Residue-by-residue changes in a nanobody against an archaeal acetolactate synthase

The target is acetolactate synthase from a Nitrososphaerales archaeon, possibly just one domain of it. Enzymes of this family catalyse the first common step in making branched-chain amino acids. The binder is a nanobody of 113 residues, numbered sequentially along the chain. Structures and effects alike are computed, each effect being read from how well a model rates the predicted interface; nothing was measured.

Target sequence: MAVTQISVFVENKPGRFAEISTRLERAKVKTLAFCIADAGDFGIIRLVVNRPELATKALKGFAESSIHVIATSITKKFSVSKIAVLLRSKKINIDYAYTSTKPIGGNPTLILRVDDIARTEKALKEKGAKVLVQEDLS

Starting nanobody: QVQLQESGGGLVQAGGSLRLSCAASGNFDSGAPMGWYRQAPGKEREFVAAIFGRDRTRYADSVKGRFTISRDNAKNTVYLQMNSLKPEDTAVYYCASLDTRYWGQGTQVTVSS

Backbone model:
């Protein structure tokens, strides 16, 4: 099961991230990785959480969608640059990337939005990189 | 790879209507936020309309009340219904994936007076 990212689309005004964070905390949802992006007319808050179904319920009322992302461990053998070079060699496009807030399973985790989830998983696993699944985040 | 293809453009007289379509293919989430932008000759590309989540839409003030954005998730297609067209609506119209910033190639809309 590929890792789920929840994208929340918010007005560019103060307090929206605080509200989202508070709702997730009250629902006992742990945020493992996030980033905030500017889409001009609105902001995008991207979240990787331990319980995506609970997060979706907690965020009712917001405009949100869910997509699949790659979560792979950053190690000495698999640095960010080595991961990027591998994906380039397979002609896999990276739309964006961010990292976990804390190590997962002892390692920083790179979150990747890619154009081909299945090919990316295969390429990483064939080289021995650790690719997390949603169950690894509970 | 995500590919976006616009269609439905053409020549129309002022006061007329057109419906633009944007078909998405490749690794594309059907709920992804989508938008329409346009660019007239010699001008900057400008926002027209966006749809995100299941029920949220936004429109530029210049098109509010005349244009309607909608989507058909089963077909991975986003539509722009354009009514009461004016010559100032003449532009190349681009479909965009707002989350990943992919763009289509554009479709020409020309509104004659």
């Amino acid at each position: 099961m590929a890792v789920t990212q929840i994208s929340v689309f918010v007005e560019n005004k103060p307090g929206r991230f605080a509200e989202i964070s508070t709702r997730l905390e009250r629902a006992k949802v742990k945020t493992l990785a996030f980033c905030i992006a500017d889409a001009g007319d609105f902001g995008i808050i991207r979240l990787v959480v331990n319980r995506p179904e609970l997060a979706t319920k907690a965020l009712k009322g917001f405009a949100e969608s869910s997509i699949h992302v790659i979560a792979t461990s950053i190690t000495k053998k698999f640095s960010v640059s080595k991961i990027a070079v591998l994906l380039r060699s397979k002609k896999i496009n990276i739309d964006y990337a961010y990292t976990s807030t804390k190590p997962i399973g002892g390692n920083p985790t790179l979150i990747l939005r890619v154009d081909d989830i299945a090919r990316t998983e295969k390429a990483l696993k064939e080289k021995g990189a650790k690719v997390l699944v949603q169950e690894d985040l509970s | 790879q995500v590919q976006l293809q616009e269609s439905g453009g053409g020549l129309v007289q002022a006061g007329g209507s057109l419906r633009l379509s944007c078909a998405a293919s490749g690794n594309f989430d059907s709920g992804a936020p989508m938008g329409w932008y346009r660019q007239a000759p010699g001008k900057e590309r400008e926002f027209v309309a966006a749809i995100f989540g299941r029920d949220r839409t936004r429109y530029a003030d210049s098109v509010k009340g005349r244009f309607t954005i909608s989507r058909d998730n089963a077909k991975n297609t986003v539509y722009l219904q354009m009514n009461s067209l004016k010559p100032e609506d003449t532009a190349v119209y681009y479909c965009a994936s707002l989350d990943t910033r992919y763009w289509g190639q554009g479709t020409q809309v020309t509104v004659s007076s």

In the starting model, all three binder loops reached the target. In the third loop, Asp99 formed a salt bridge with target Arg46, and its backbone hydrogen-bonded to the same residue. Nearby, Tyr102 hydrogen-bonded to target Asn93 and Asp95, and Leu98 lay against target Phe42. In the second loop, Phe52 sat against target Phe9 and Ala63, while the Arg56 side chain hydrogen-bonded to the backbone of target Gly61. In the first loop, Asn27 met target Asp115, Asp29 lay on target Ile67, and Pro33 covered target Phe9. This design was the first incumbent, the reference for each variant until another displaced it.

1. The first variant carried p.Asp99Ser/p.Tyr102Lys. Asp99 paired with target Arg46, and Tyr102 hydrogen-bonded to target Asn93 and Asp95 while stacking against Asp95. With both replacements on the binder, predicted binding was down versus the incumbent, which was kept. The model did not settle on a reliable placement, so no new contacts can be described. Serine has no charge to offer Arg46, which probably hurt, but the share due to Lys102 cannot be separated.

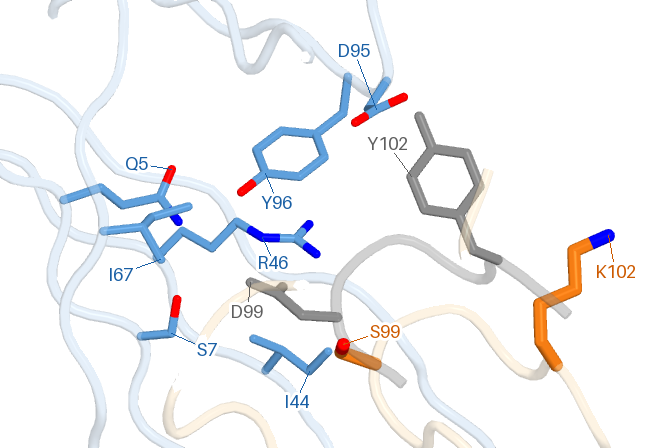
Close-up of p.Asp99Ser/p.Tyr102Lys, with the old side chains gray, the new ones orange and target residues Gln5, Ser7, Ile44, Arg46, Ile67, Asp95 and Tyr96 blue. In every panel, a dashed line is a polar contact in that particular model; the text goes by what most predictions agree on, which may be fewer bonds.

2. The next variant was p.Asp99Tyr, at the same salt bridge with target Arg46. The replacement was predicted to weaken affinity for the target, and the incumbent stayed. Again the placement was too uncertain to read contacts from. Tyrosine is polar at its tip but uncharged, so the likeliest loss is the charge pairing with Arg46.

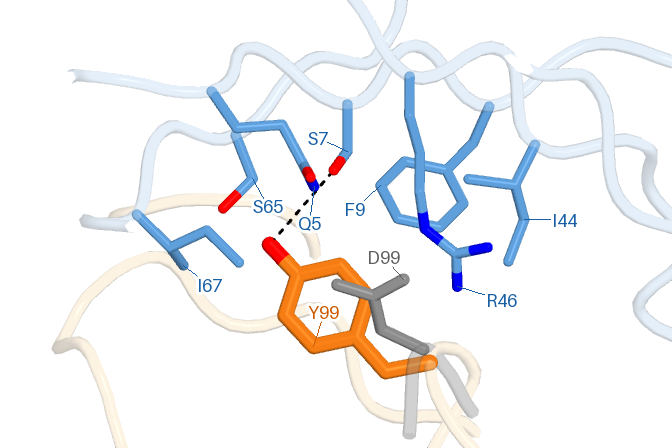
Close-up of p.Asp99Tyr with target residues Gln5, Ser7, Phe9, Ile44, Arg46, Ser65 and Ile67.

3. This variant combined p.Asn27Ser/p.Phe52His. The Asn27 side chain hydrogen-bonded to the backbone of target Asp115, and Phe52 rested on target Phe9 and Ala63. The call for the pair was that predicted binding was down, so the incumbent was unchanged. No dependable placement emerged. Histidine is more polar than phenylalanine and may suit the greasy surface of Phe9 and Ala63 less well, but the two replacements were never tested apart.

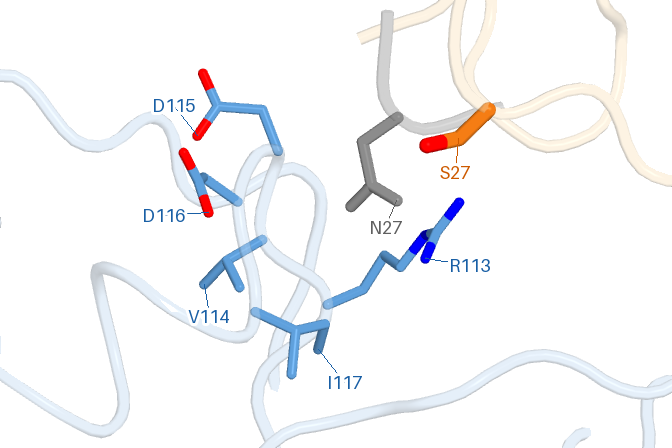
Close-up of p.Asn27Ser with target residues Arg113, Val114, Asp115, Asp116 and Ile117.

4. Next came p.Arg56Leu. The arginine side chain hydrogen-bonded to the backbone of target Gly61 and lay against target Ala63. With leucine on the binder, predicted binding was flat versus the incumbent, and the replacement was not carried forward. Leu56 kept the contact with Ala63 but gave up the hydrogen bond. That bond was probably worth little here, or was offset by the better match of a nonpolar side chain to alanine.

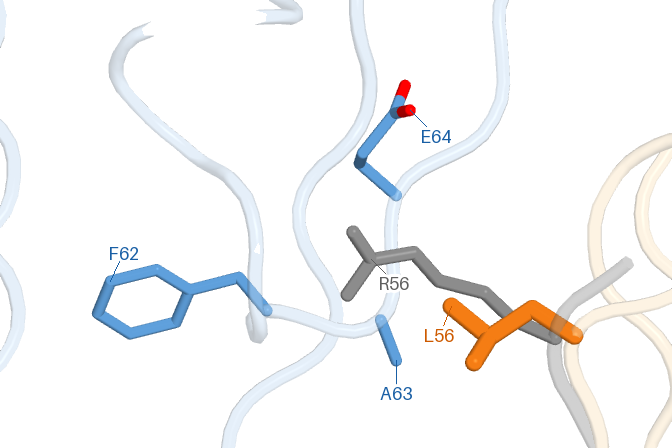
Close-up of p.Arg56Leu, the old binder laid onto the new pose, with target residues Phe62, Ala63 and Glu64.

5. This variant paired p.Gly53Ser/p.Asp99Trp. Gly53 only grazed target Glu64, whereas Asp99 held target Arg46. Together the replacements were predicted to weaken affinity for the target, and the incumbent stood. The new arrangement could not be placed reliably. Tryptophan is large and uncharged, so it cannot replace the salt bridge; whether Ser53 added to the loss is unknown.

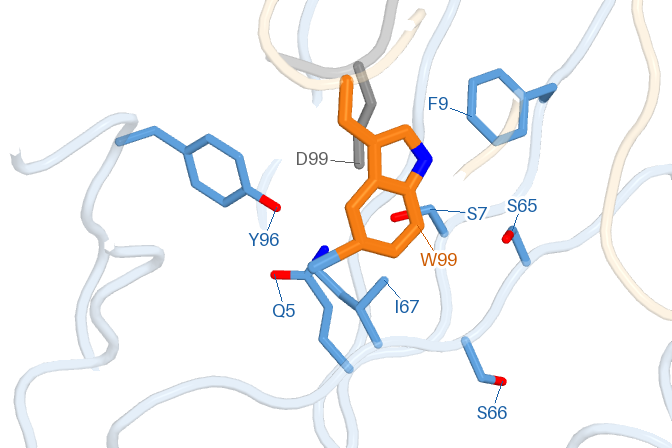
Close-up of p.Asp99Trp with target residues Gln5, Ser7, Phe9, Ser65, Ser66, Ile67 and Tyr96.

6. The variant p.Asp99Phe put a purely hydrophobic ring where aspartate had faced target Arg46. The call was that predicted binding was down, leaving the incumbent in place. Once more the model gave no trustworthy view of the new contacts. The result fits the same inference as the other variants here: a side chain without negative charge leaves Arg46 without its partner.

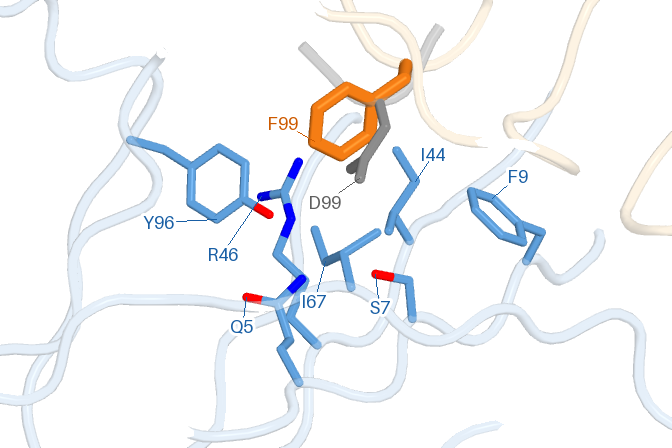
Close-up of p.Asp99Phe with target residues Gln5, Ser7, Phe9, Ile44, Arg46, Ile67 and Tyr96.

7. In p.Ala32Glu, a small first-loop residue that merely brushed target Ser65 became a long, acidic one. With this replacement on the binder, predicted binding was far up versus the incumbent, and the variant became the new incumbent. Glu32 formed a salt bridge with target Arg113. Elsewhere, Arg56 gained a salt bridge with target Glu64, and Asn27 moved its hydrogen bond from Asp115 to Asp116. The new opposite-charge pairing with Arg113 is the simplest explanation, though the neighbouring shifts may have helped.

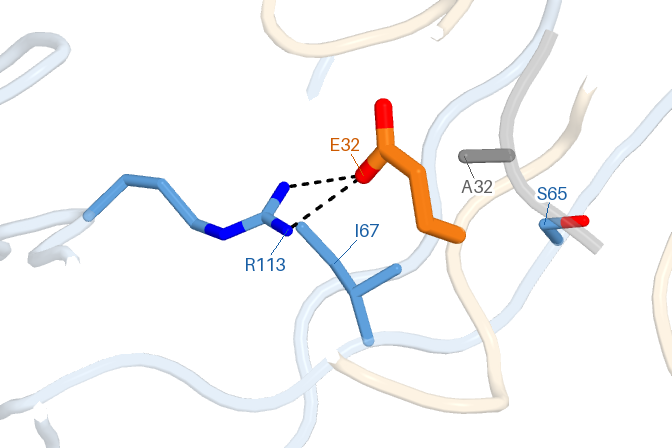
Close-up of p.Ala32Glu with target residues Ser65, Ile67 and Arg113.

8. The variant p.Pro33Ala altered the residue beside Glu32, where proline lay against target Phe9 and Ser65. The replacement was predicted to improve affinity for the target, and it was carried forward. Ala33 still touched Phe9. The salt bridge to target Arg113 passed from Glu32 to Asp29, and the backbones of Gly53 and target Glu64 became hydrogen-bonded. The smaller alanine may have let the surrounding loops settle closer, an inference from size alone.

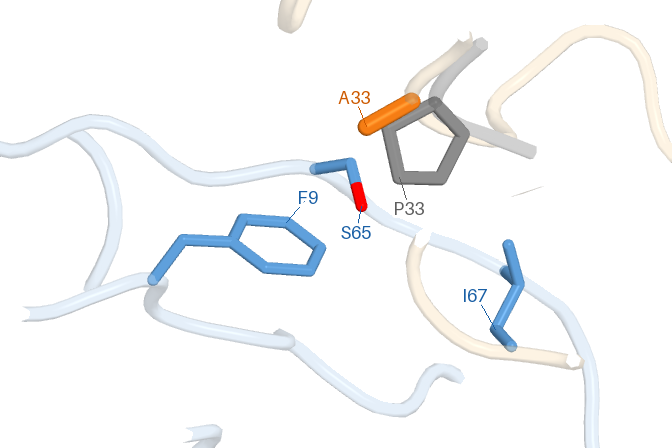
Close-up of p.Pro33Ala with target residues Phe9, Ser65 and Ile67.

9. In p.Gly31Val, a branched side chain replaced a glycine lying close to target Ser65, Ser66 and Ile67. The call was that predicted binding was far down, so the incumbent remained. The binder shifted on the target and Val31 found no lasting contact. Asn27 lost its bond to Asp116, and Asp29 lost its packing on Ile67 and its hydrogen bond to the backbone of His68. Added bulk at a close approach probably pushed the loop away.

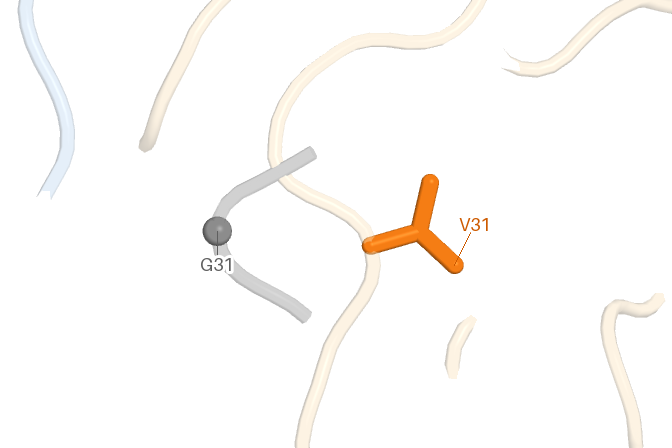
Close-up of p.Gly31Val, the old binder laid onto the new pose, with no target residue close enough to be drawn.

10. The variant p.Gly31Tyr placed a large aromatic side chain at the same glycine. With it on the binder, predicted binding was down versus the incumbent, which was retained. The backbones of Tyr31, Ala33 and Gly53 now hydrogen-bonded to target Ser65, but Asp99 lost its packing on target Ser7 and Phe9. These gains evidently did not compensate in the model; as with valine, side-chain bulk is the likely problem.

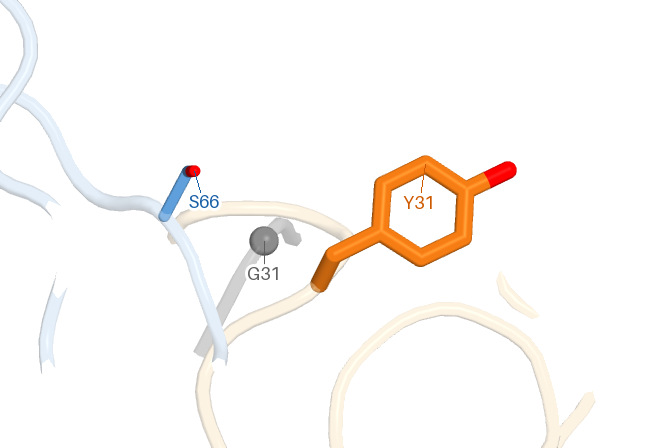
Close-up of p.Gly31Tyr with target residue Ser66.

11. The variant p.Asp29Ile replaced a residue that lay on target Ile67, hydrogen-bonded to His68 and formed a salt bridge with Arg113. It was predicted to weaken affinity for the target greatly, and was dropped. Ile29 made no steady contact, while Glu32 took up the salt bridge with Arg113. That was not enough to rescue the variant, presumably because isoleucine can provide neither the charge nor the hydrogen bonds of aspartate.

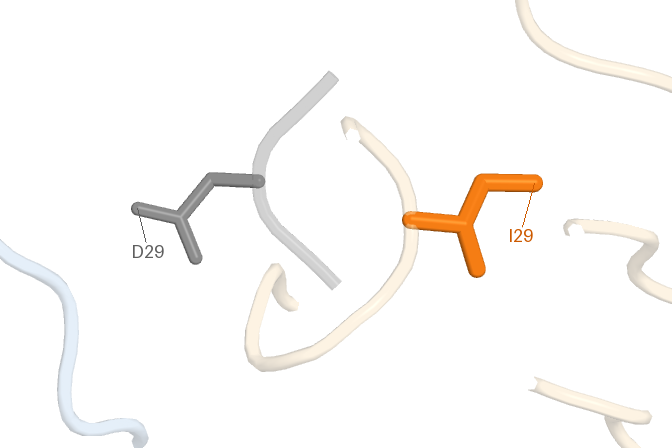
Close-up of p.Asp29Ile, the old binder laid onto the new pose, with no target residue close enough to be drawn.

12. Next, p.Leu98Ala shortened a third-loop side chain resting on target Phe9 and Phe42. The call was that predicted binding was down, and the incumbent held. Ala98 still reached Phe9 but no longer Phe42, and the backbone bond between Gly53 and target Glu64 disappeared. The lost hydrophobic surface is the probable cause.

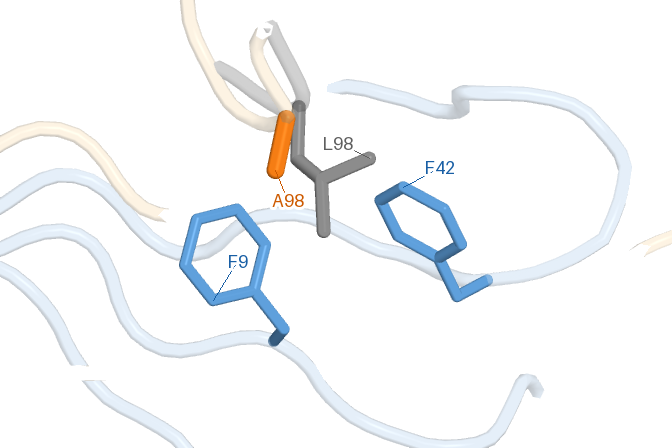
Close-up of p.Leu98Ala with target residues Phe9 and Phe42.

13. The variant p.Glu32Leu removed the acid from a position that now lay against target Ile67, near Arg113. With leucine on the binder, predicted binding was far down versus the incumbent, which stayed. Leu32 kept the Ile67 contact, but Asp29 lost its hydrogen bond to the His68 side chain. Losing a negative charge near Arg113 may contribute, though the contacts alone do not account for so large a drop.

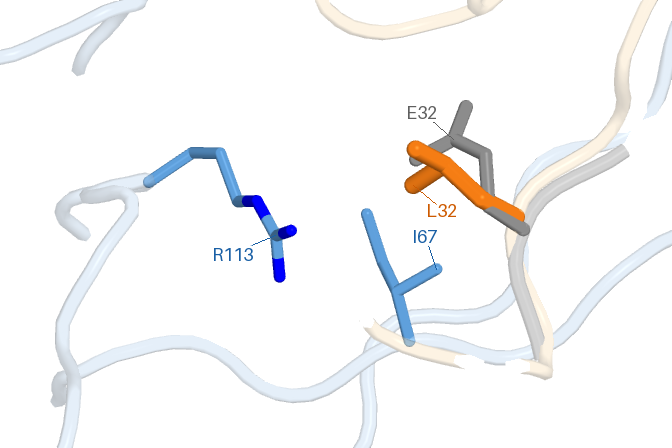
Close-up of p.Glu32Leu with target residues Ile67 and Arg113.

14. In p.Glu32Arg, the same acid gave way to a base. The replacement was predicted to weaken affinity for the target, and the incumbent was kept. Arg32 placed like charge close to target Arg113, and the backbone bond from Asp99 to Arg46 was lost. Repulsion is a reasonable inference, but charge cannot be the whole story, since uncharged leucine fared worse still.

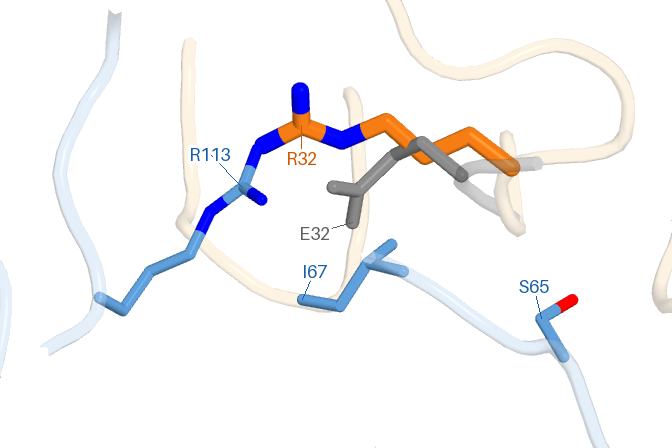
Close-up of p.Glu32Arg with target residues Ser65, Ile67 and Arg113.

15. The variant p.Ala33Tyr enlarged the small residue lying on target Phe9. The call was that predicted binding was far down, so alanine stayed. Tyr33 made many new contacts: its side chain hydrogen-bonded to the backbones of target Ser7, Ala63, Glu64 and Ser65. Yet the Gly53 backbone bond to Glu64 vanished, as did the Leu98 contact with Phe9. The bulky ring probably displaced neighbours whose contacts mattered more.

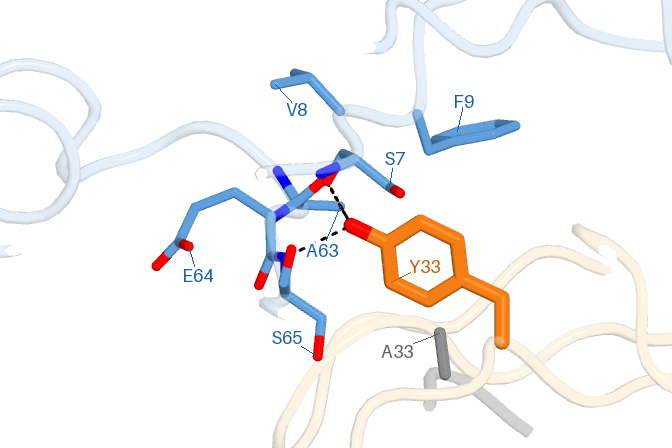
Close-up of p.Ala33Tyr with target residues Ser7, Val8, Phe9, Ala63, Glu64 and Ser65.

16. This variant combined p.Arg56Leu/p.Leu98Met. Arg56 now lay on target Gly61, and Leu98 on Phe9 and Phe42. With both on the binder, predicted binding was up versus the incumbent, and the pair was carried forward. Leu56 moved onto target Ala63, a sensible nonpolar match, while Met98 kept both phenylalanines. Such small changes explain the gain only partly, and it cannot be assigned to either replacement.

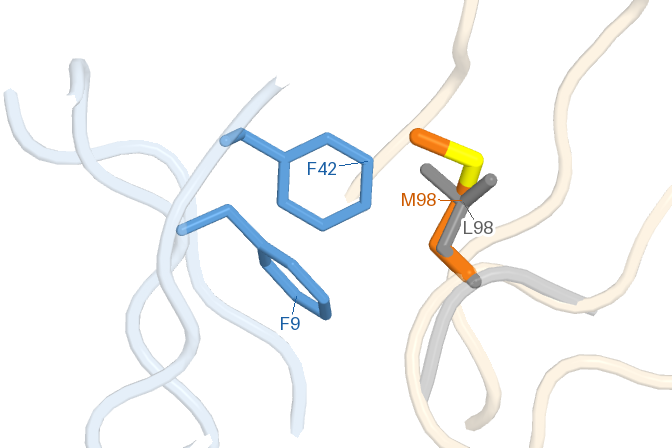
Close-up of p.Leu98Met with target residues Phe9 and Phe42.

17. The variant p.Arg58His changed a second-loop residue passing near target Gly61, Phe62 and Ala63. It was predicted to weaken affinity for the target, and the incumbent stayed. His58 made no lasting contact. Histidine is shorter than arginine, so lost reach is plausible, but the original contact was too slight to explain the result well.

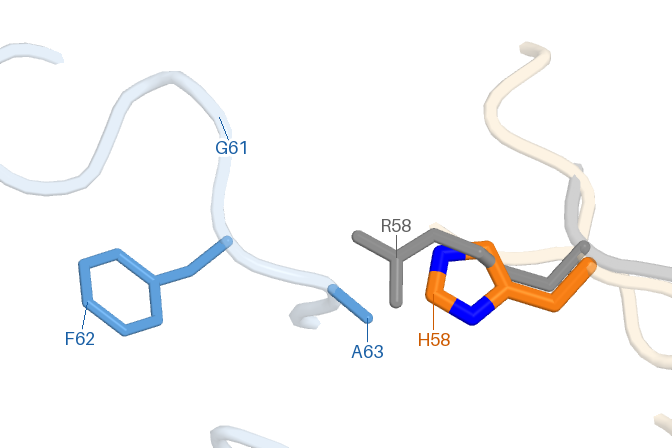
Close-up of p.Arg58His with target residues Gly61, Phe62 and Ala63.

18. In p.Arg54Gly, a long basic side chain lying loosely near target Thr56 and Glu64 was removed. The call was that predicted binding was flat, and arginine was retained. Gly54 touched nothing steadily. Arg54 probably contributed little despite its charge being opposite to that of Glu64.

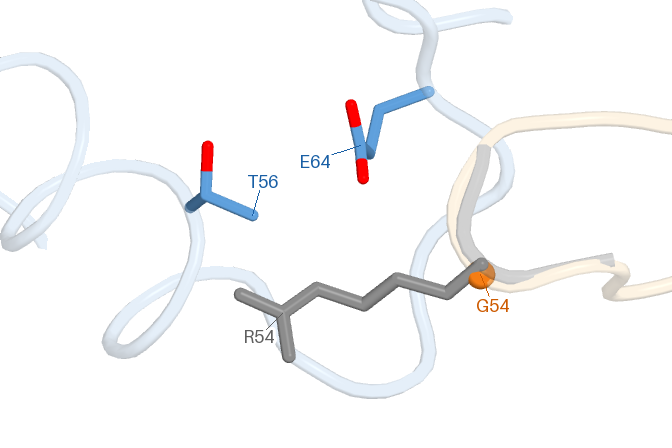
Close-up of p.Arg54Gly with target residues Thr56 and Glu64.

The best design overall was therefore the variant with p.Arg56Leu/p.Leu98Met, built on p.Ala32Glu and p.Pro33Ala. Its predicted binding was far above that of the starting nanobody.

Best nanobody: QVQLQESGGGLVQAGGSLRLSCAASGNFDSGEAMGWYRQAPGKEREFVAAIFGRDLTRYADSVKGRFTISRDNAKNTVYLQMNSLKPEDTAVYYCASMDTRYWGQGTQVTVSS

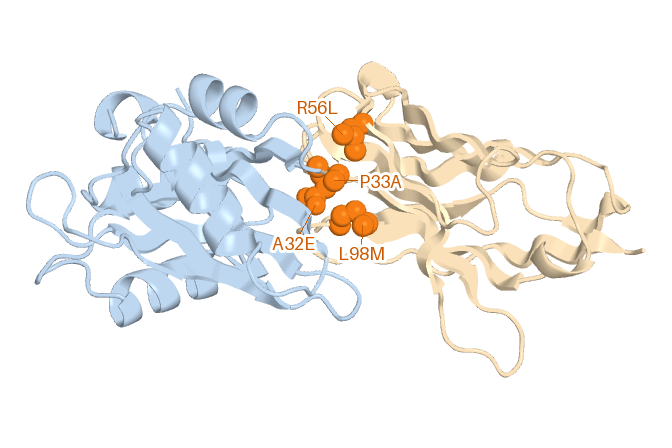
The whole final complex, with the target pale blue, the binder pale orange and the side chains that differ from the start as orange spheres.

What this target wants, as far as the predictions go, is a few well-placed charges around a compact hydrophobic centre. They favor aspartate at binder position 99, facing target Arg46; every uncharged substitute there did worse, though two came with a second change. They also favor aspartate at 29, which meets target His68 and Arg113, and glutamate at 32 near Arg113, where both leucine and arginine lost ground.

Around target Phe9, Phe42 and Ala63, the predictions favor nonpolar contact. Position 98 needs a side chain long enough to reach both phenylalanines: leucine or methionine rather than alanine. Leucine is acceptable at 56, though its part in the later gain remains unresolved. Phe52 is worth keeping, with the caution that histidine was tried only alongside a change at Asn27.

Space matters as much as chemistry. Position 31 is best left as glycine, and position 33 favors alanine over both proline and tyrosine. Arg58 is better kept, for reasons the contacts leave unclear, while position 54 seems tolerant. The main things to avoid are losing the acids that face Arg46 and Arg113, and adding bulk where the first loop passes close to the target. New contacts do not repay the disruption of established ones by default, as tyrosine at 33 showed in the model.